User: The target is a DUF1851 domain-containing protein from Bacteroidota.

Target sequence: MNSSLKIDDFNRTEDVTSEVLIKYSSRLPTQIVDIWKHYGFGTFLDGYLKVVNPDVYQDFLKNSFELWDSTCITLFATSMADLIVLKNGYLYFLNFRYKKFDVIAKDIKFFFIDIQDEEFLDEELEWNPYAKAKEKLGVPAFSECFGYEPILAAGGSEKIEKLKKVKLIEHINLIVQFTGKI

Starting minibinder sequence: LFEELSPEDQAEILDKMRKFLERNGLEKYWGPVIKGAIPSTDATEEQREILRDLIDFAKKKVKVKLYENRKKQ

Backbone model:
Amino acid sequence: MNSSLKIDDFNRTEDVTSEVLIKYSSRLPTQIVDIWKHYGFGTFLDGYLKVVNPDVYQDFLKNSFELWDSTCITLFATSMADLIVLKNGYLYFLNFRYKKFDVIAKDIKFFFIDIQDEEFLDEELEWNPYAKAKEKLGVPAFSECFGYEPILAAGGSEKIEKLKKVKLIEHINLIVQFTGKI
Amino acid sequence: LFEELSPEDQAEILDKMRKFLERNGLEKYWGPVIKGAIPSTDATEEQREILRDLIDFAKKKVKVKLYENRKKQ
């Protein structure tokens, strides 16, 4: 049996309630259930990644993701307004900034290995310019992210000074209202 | 399906598979894995599971990239 995944720099925001755990546990990899029990909902990787309550995102996802189906469970979010969704055993990365998605992993264990690699963060998660935005604006709160104002899809400039702390779910709703489903 | 991708997309996927094998200490299985084969004689059950997952991931990534490419056309 594999060891539980460890998250060295986790900042807990909420405990996972029994109700939420019961709702999702039979549909989740054991590693995610273990993370929920040992760490809860919160942030890690210097505030860039978030372990999120899927209940916050499921209605949005159903209306916003072209490949949505009933197996979709939102597991993580990023501080650059992305979602990471478990779908039929695969992790999908949903990039609302550029209206695109990709498969980034088959197994949760590999995702946690890959995020240790700066090249993966740069190329697969397009996490630039998080470091500079964080330096300027501070780490976003659990419910926040950095978002361009105006959004890139509406002709906004892709410049550090256009990034603001915004509420994550509100910001991605705004993007999708403008762009349509991703 | 892999062959329908551009050379650039093909190289990207192969590079990701190679890096994955390196990060997991499984680089000696490069040859079989790019052909979709799972070694049985010198690999543990745990290693075979990892290699199977990699092959499944690569196949899924090809399908998604083809979907995205056709959507843009």

Reply: The structures and effects discussed here all come from computation, and none has been tested in an experiment.

User: If K19L goes into the binder, is the complex with the target more or less stable?

Reply: About equally stable, by prediction. K19, on the binder's first helix, forms a salt bridge with the target's E119, while leucine only grazes that residue. The charge pair seems to add little on balance. The starting sequence remains the working design.

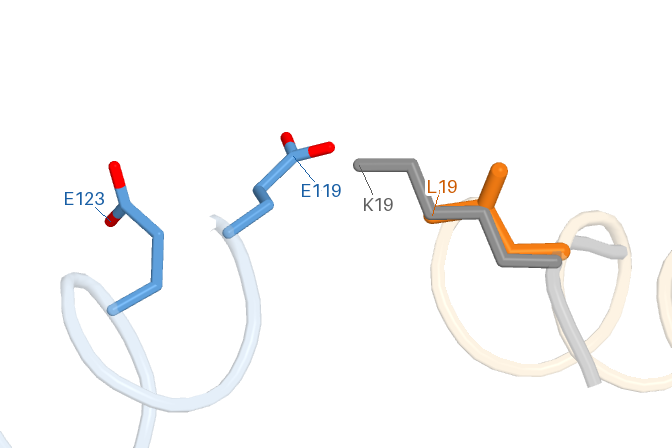
K19L near the target's E119 and E123, with the old side chain in gray, the new one in orange and target residues in blue. In every panel, a dashed line is a polar contact in that particular model; a bond that most other predictions lack is treated as absent in the text.

User: In which direction does D53Y move binding?

Reply: Downward: predicted binding deteriorates. D53, on the binder's third helix, rests against the target's F110, close to the like-charged D107. Tyrosine removes that repulsion, lies against the target's K106, D107 and F110, and hydrogen bonds to the K106 backbone. These contacts look favorable and don't explain the loss, though the bulky ring may be hard to accommodate. The swap is dropped.

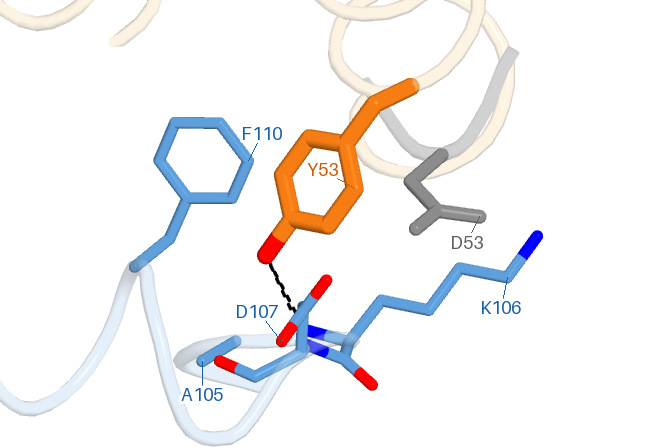
D53Y beside the target's K106, D107 and F110.

User: Is K19Y likely to strengthen binding?

Reply: No, it is predicted to be neutral. The binder gives up its salt bridge to the target's E119, and tyrosine hydrogen bonds to the target's D117 instead. Since leucine is tolerated too, this position appears undemanding. K19 stays.

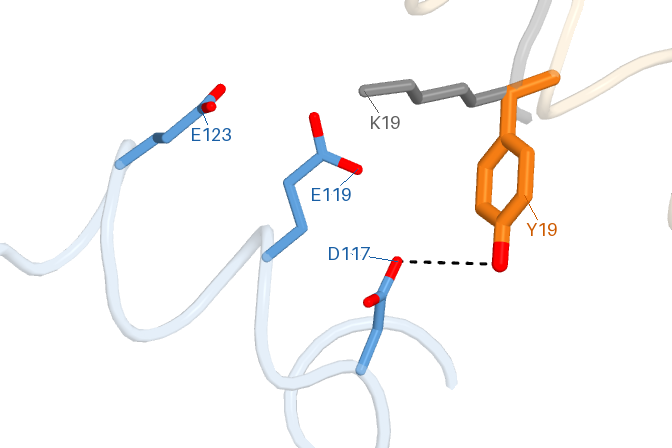
K19Y among the target's D117, E119 and E123.

User: Tell me whether V64I improves affinity for the target.

Reply: No, computed affinity is steady. V64, on the third helix, sits against the target's F101 and V103. Isoleucine keeps F101 but trades V103 for Y92. Meanwhile the binder's K61 gains contact with V103, and its E68 loses contact with F101. The extra carbon seems only to rearrange the packing, so valine stays.

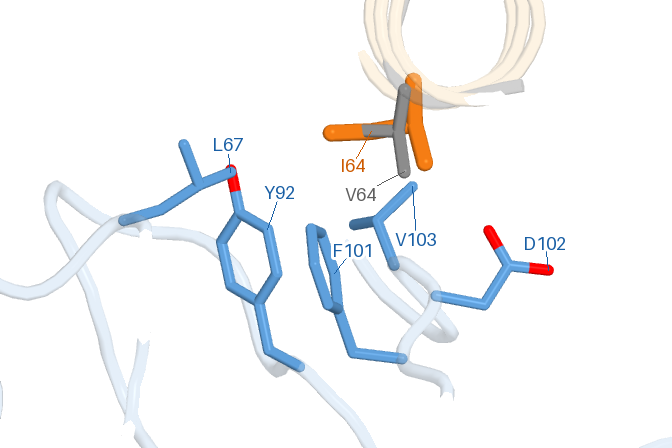
V64I with the target's Y92, F101 and V103.

User: Does K60L weaken the interaction?

Reply: No, the modelled interaction tightens. K60, on the third helix, lies across the target's Y90 and V103 without forming a salt bridge. Leucine covers the same pair, while the binder's F57 gains contact with Y90 and its K61 with V103. A compact, uncharged side chain probably suits this hydrophobic surface better than lysine does. K60L enters the working design.

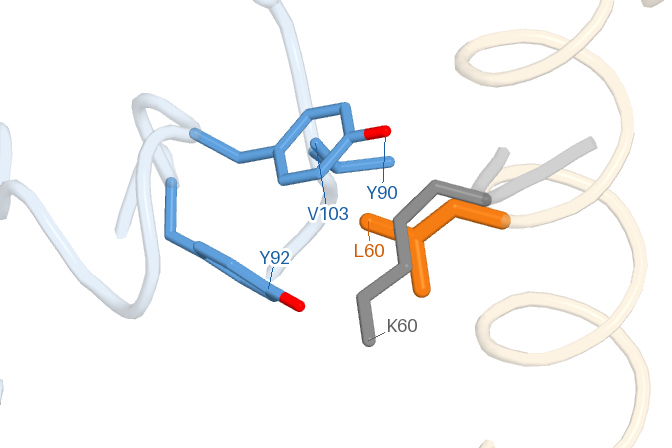
K60L against the target's Y90, Y92 and V103.

User: Does D53S weaken or strengthen the association?

Reply: Neither, according to the prediction. In the current working design, D53 forms a salt bridge with the target's K106 but also sits near the negative D107. Serine gives up both interactions and only brushes the target's K106 and F110, while the binder's D56 settles against K106. Losing an attraction and a repulsion together may cancel out. D53 stays.

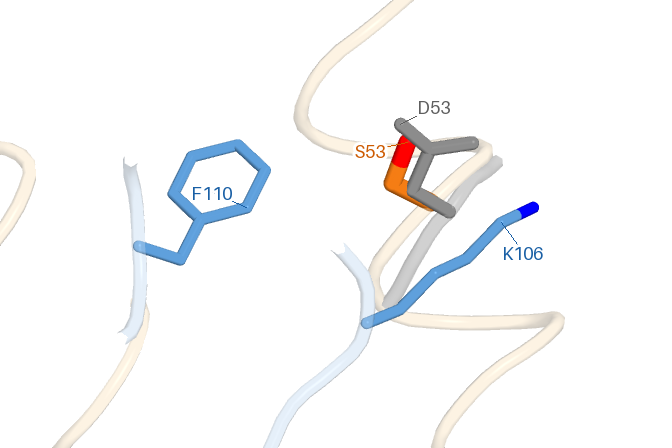
D53S near the target's K106 and F110.

User: With F57L in the binder, is the complex more or less stable?

Reply: More stable, in the model. F57, on the third helix, meets the target's Y90 and the strand residues V103, I104 and A105. Leucine keeps those three but not Y90. The binder's D56 and K71 gain contacts with the target's K106 and E66, respectively, while its K16 loses a salt bridge to the target's E124. A smaller hydrophobic side chain may let the helix sit more comfortably against the strand. F57L joins K60L in the working design.

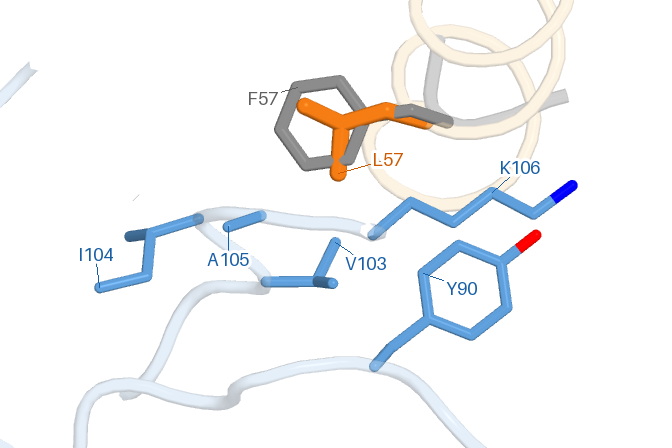
F57L with the target's Y90, V103, I104 and A105.

User: Which way does binding shift with K61H?

Reply: Downward: binding is expected to deteriorate. K61, on the third helix, forms salt bridges with the target's D102 and E124 and hydrogen bonds to the backbone of its V103. Histidine still touches V103, but its only polar link is a hydrogen bond to D102. The binder's E12 also ends up near the like-charged D102, and although its K16 pairs with E124 again, that does not make up the loss. Shorter and mostly uncharged, histidine probably cannot serve lysine's three partners. K61 stays.

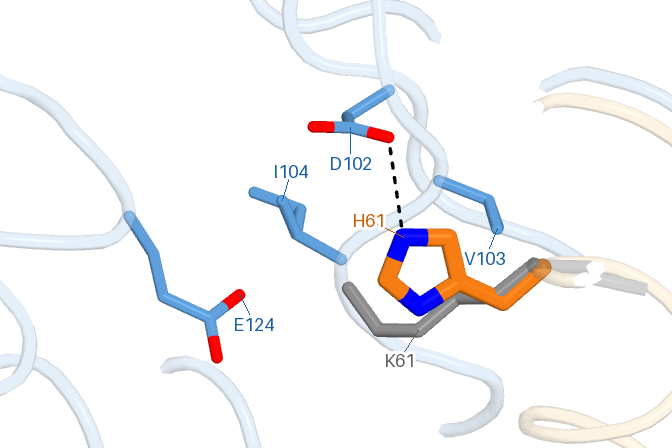
K61H beside the target's D102, V103 and E124.

User: Is L60W likely to strengthen binding?

Reply: No, the prediction is that it weakens it. Like leucine, tryptophan rests on the target's Y90 and V103, and it adds a hydrogen bond to Y92. The binder's V64 also reaches V103, and the bridge from its K16 to the target's E124 returns. Those gains don't account for the outcome. With leucine ahead of both lysine and tryptophan, the site seems to prefer a medium-sized hydrophobic side chain. L60 is retained.

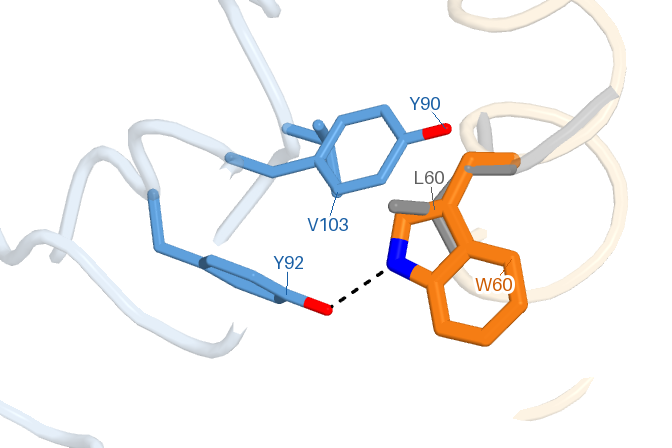
L60W against the target's Y90, Y92 and V103.

User: Does K35Q improve the binder's affinity?

Reply: No, predicted affinity holds steady. Position 35 is on the binder's second helix, where neither lysine nor glutamine makes lasting contact with the target. The salt bridge between the binder's K16 and the target's E124 reappears here too, with no evident benefit. The swap is not kept.

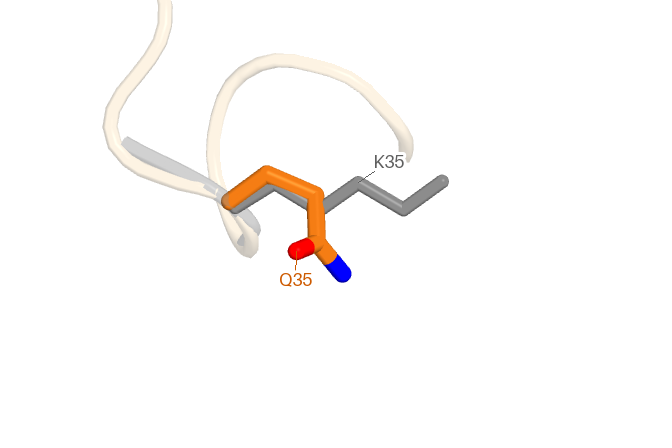
K35Q, with no target residue close enough to be drawn.

User: Does E3D weaken the interaction with the target?

Reply: No, the computed interaction is essentially unaffected. E3 lies in a loop at the start of the binder. Aspartate keeps the negative charge on a shorter side chain, and neither residue engages the target consistently. The working design keeps E3.

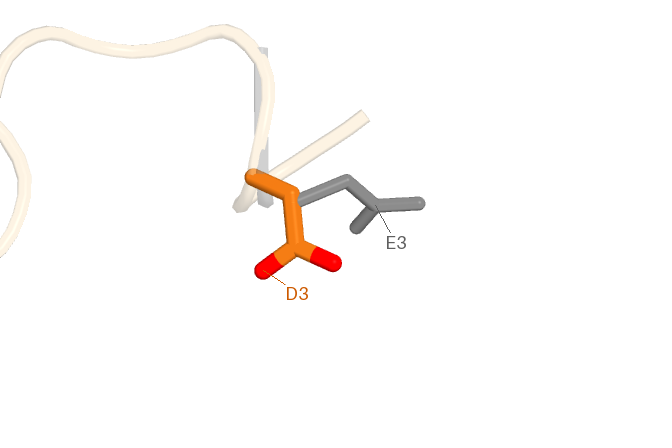
E3D, with no target residue near enough to show.

User: Does K72R weaken or strengthen the association?

Reply: It is predicted to do neither. K72, at the far end of the third helix, has no stable partner on the target. Arginine keeps the positive charge and just reaches the target's K100, probably too lightly to matter. K72 stays.

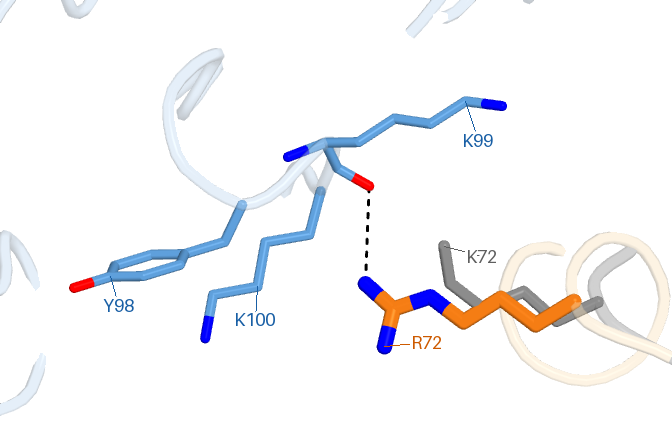
K72R near the target's Y98, K99 and K100.

User: If Y67F goes in, is the complex more or less stable?

Reply: About equally stable, as modelled. The binder's Y67, on the third helix, nestles against the target's L67 and F101. Phenylalanine keeps both contacts and adds one with the target's E66. This suggests that the ring does the packing and the hydroxyl is dispensable. Tyrosine remains in the working design.

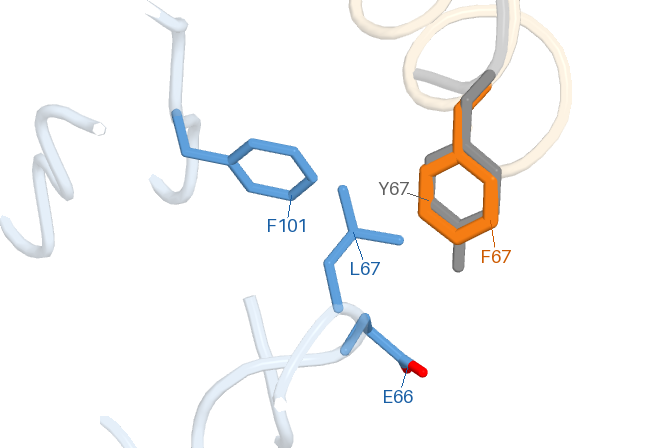
Y67F with the target's E66, L67 and F101.

User: What direction does binding take with K72G?

Reply: No directional change is predicted. Glycine, like the lysine it replaces, makes no sustained contact with the target. It usually destabilizes helices, but that may cost little so near the end of the chain. Together with arginine, it suggests that this side chain contributes little. The swap is set aside.

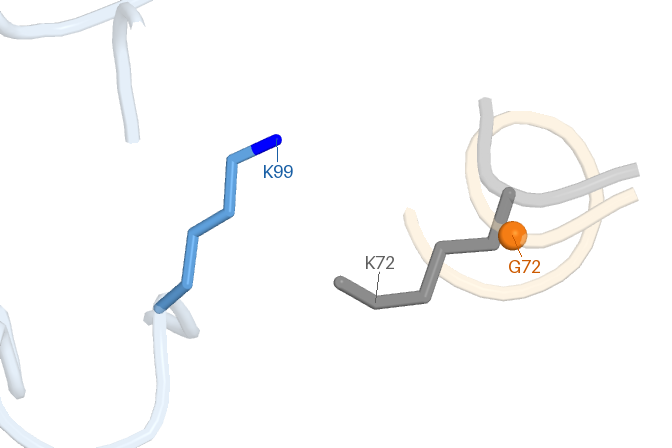
K72G near the target's K99.

User: Is D15Q likely to strengthen binding?

Reply: No, it is probably neutral, going by the model. D15, on the first helix, sits close to the target's E123, and both are negative. Glutamine removes the like charge but makes only glancing contact with E123. Relieving the repulsion is apparently not enough by itself, and D15 stays.

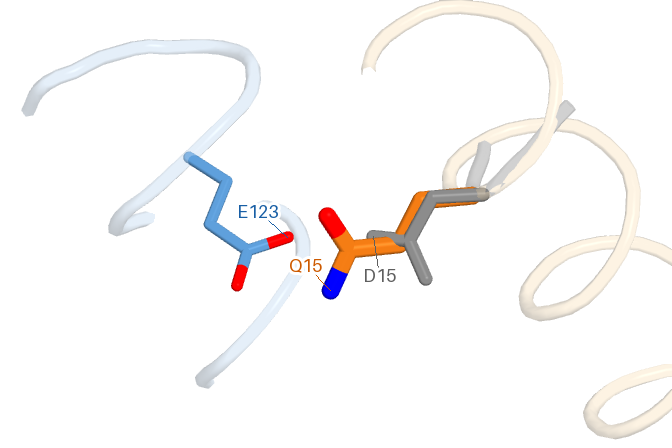
D15Q beside the target's E123.

User: Tell me whether D15H improves affinity.

Reply: Yes, predicted affinity improves. Histidine replaces the aspartate's repulsion of the target's E123 with a hydrogen bond to it, although the binder's K19 loses a salt bridge to that same glutamate. Since glutamine also removes the charge and gains nothing, the new bond is the likelier source of the benefit. D15H is carried into the working design.

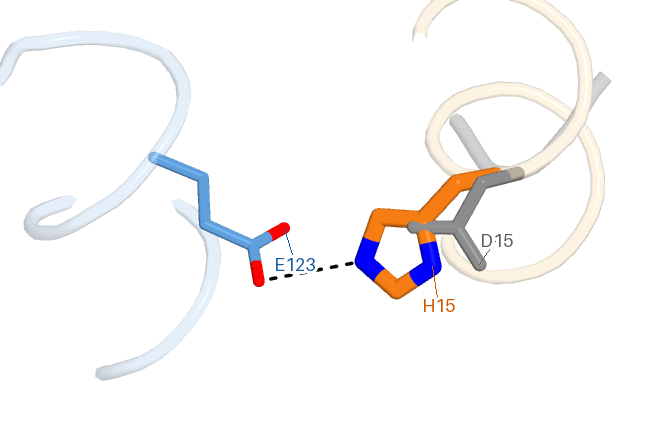
D15H beside the target's E123.

User: Does K65R weaken the interaction?

Reply: No, the predicted interaction is essentially unchanged. Although position 65 is on the third helix, next to the binder's V64, neither lysine nor arginine holds a contact with the target. The charge is also conserved, so little differs. K65 stays.

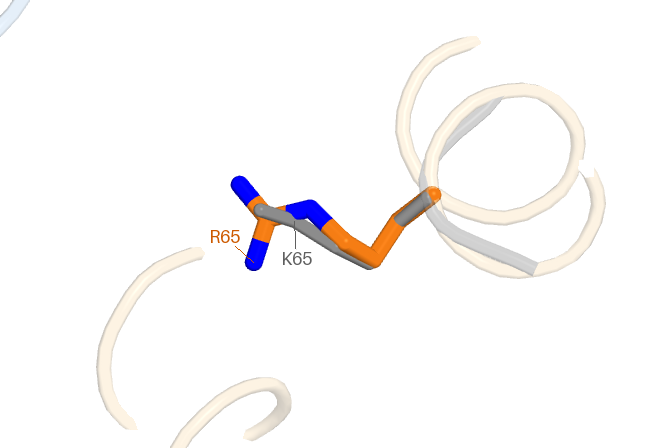
K65R, with no target residue close enough to appear.

User: Which design comes out best overall?

Reply: The working design with D15H, F57L and K60L. It is predicted to bind far better than the starting design, and its interface is modelled with confidence.

Final sequence: LFEELSPEDQAEILHKMRKFLERNGLEKYWGPVIKGAIPSTDATEEQREILRDLIDLAKLKVKVKLYENRKKQ

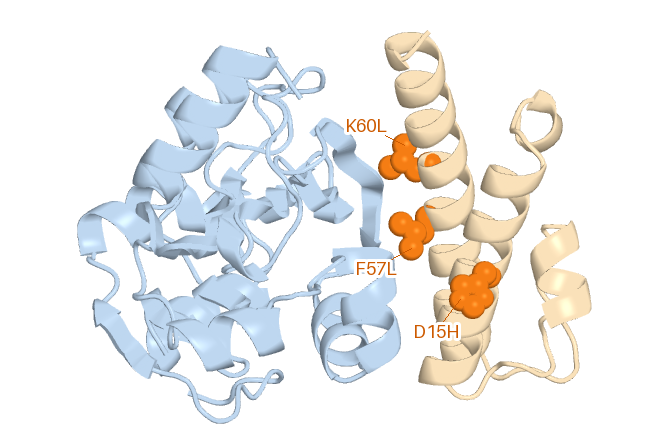
The whole final complex, with the target in pale blue, the binder in pale orange and the side chains changed by D15H, F57L and K60L as orange spheres.

User: What does this target want from a binder?

Reply: The predictions favor a helix laying moderately sized hydrophobic side chains across the target's Y90, F101, V103, I104 and A105. That means leucine at binder positions 57 and 60, with valine or isoleucine at 64 and either tyrosine or phenylalanine at 67. The binder's F20 and I50 cover the target's F110, though no step tests them.

At the target's acidic residues, the predictions favor lysine at binder position 61, linking D102, E124 and the V103 backbone, and histidine at 15, bonding to E123. The binder's R23 also pairs with the target's D114 and D117, and its D56 with the target's K106, but neither is varied. Binder positions 3, 19, 35, 65 and 72 tolerate the swaps tried.

They disfavor large rings at binder positions 53, 57 and 60, even where these add contacts, and they disfavor trading the long, charged lysine at 61 for histidine.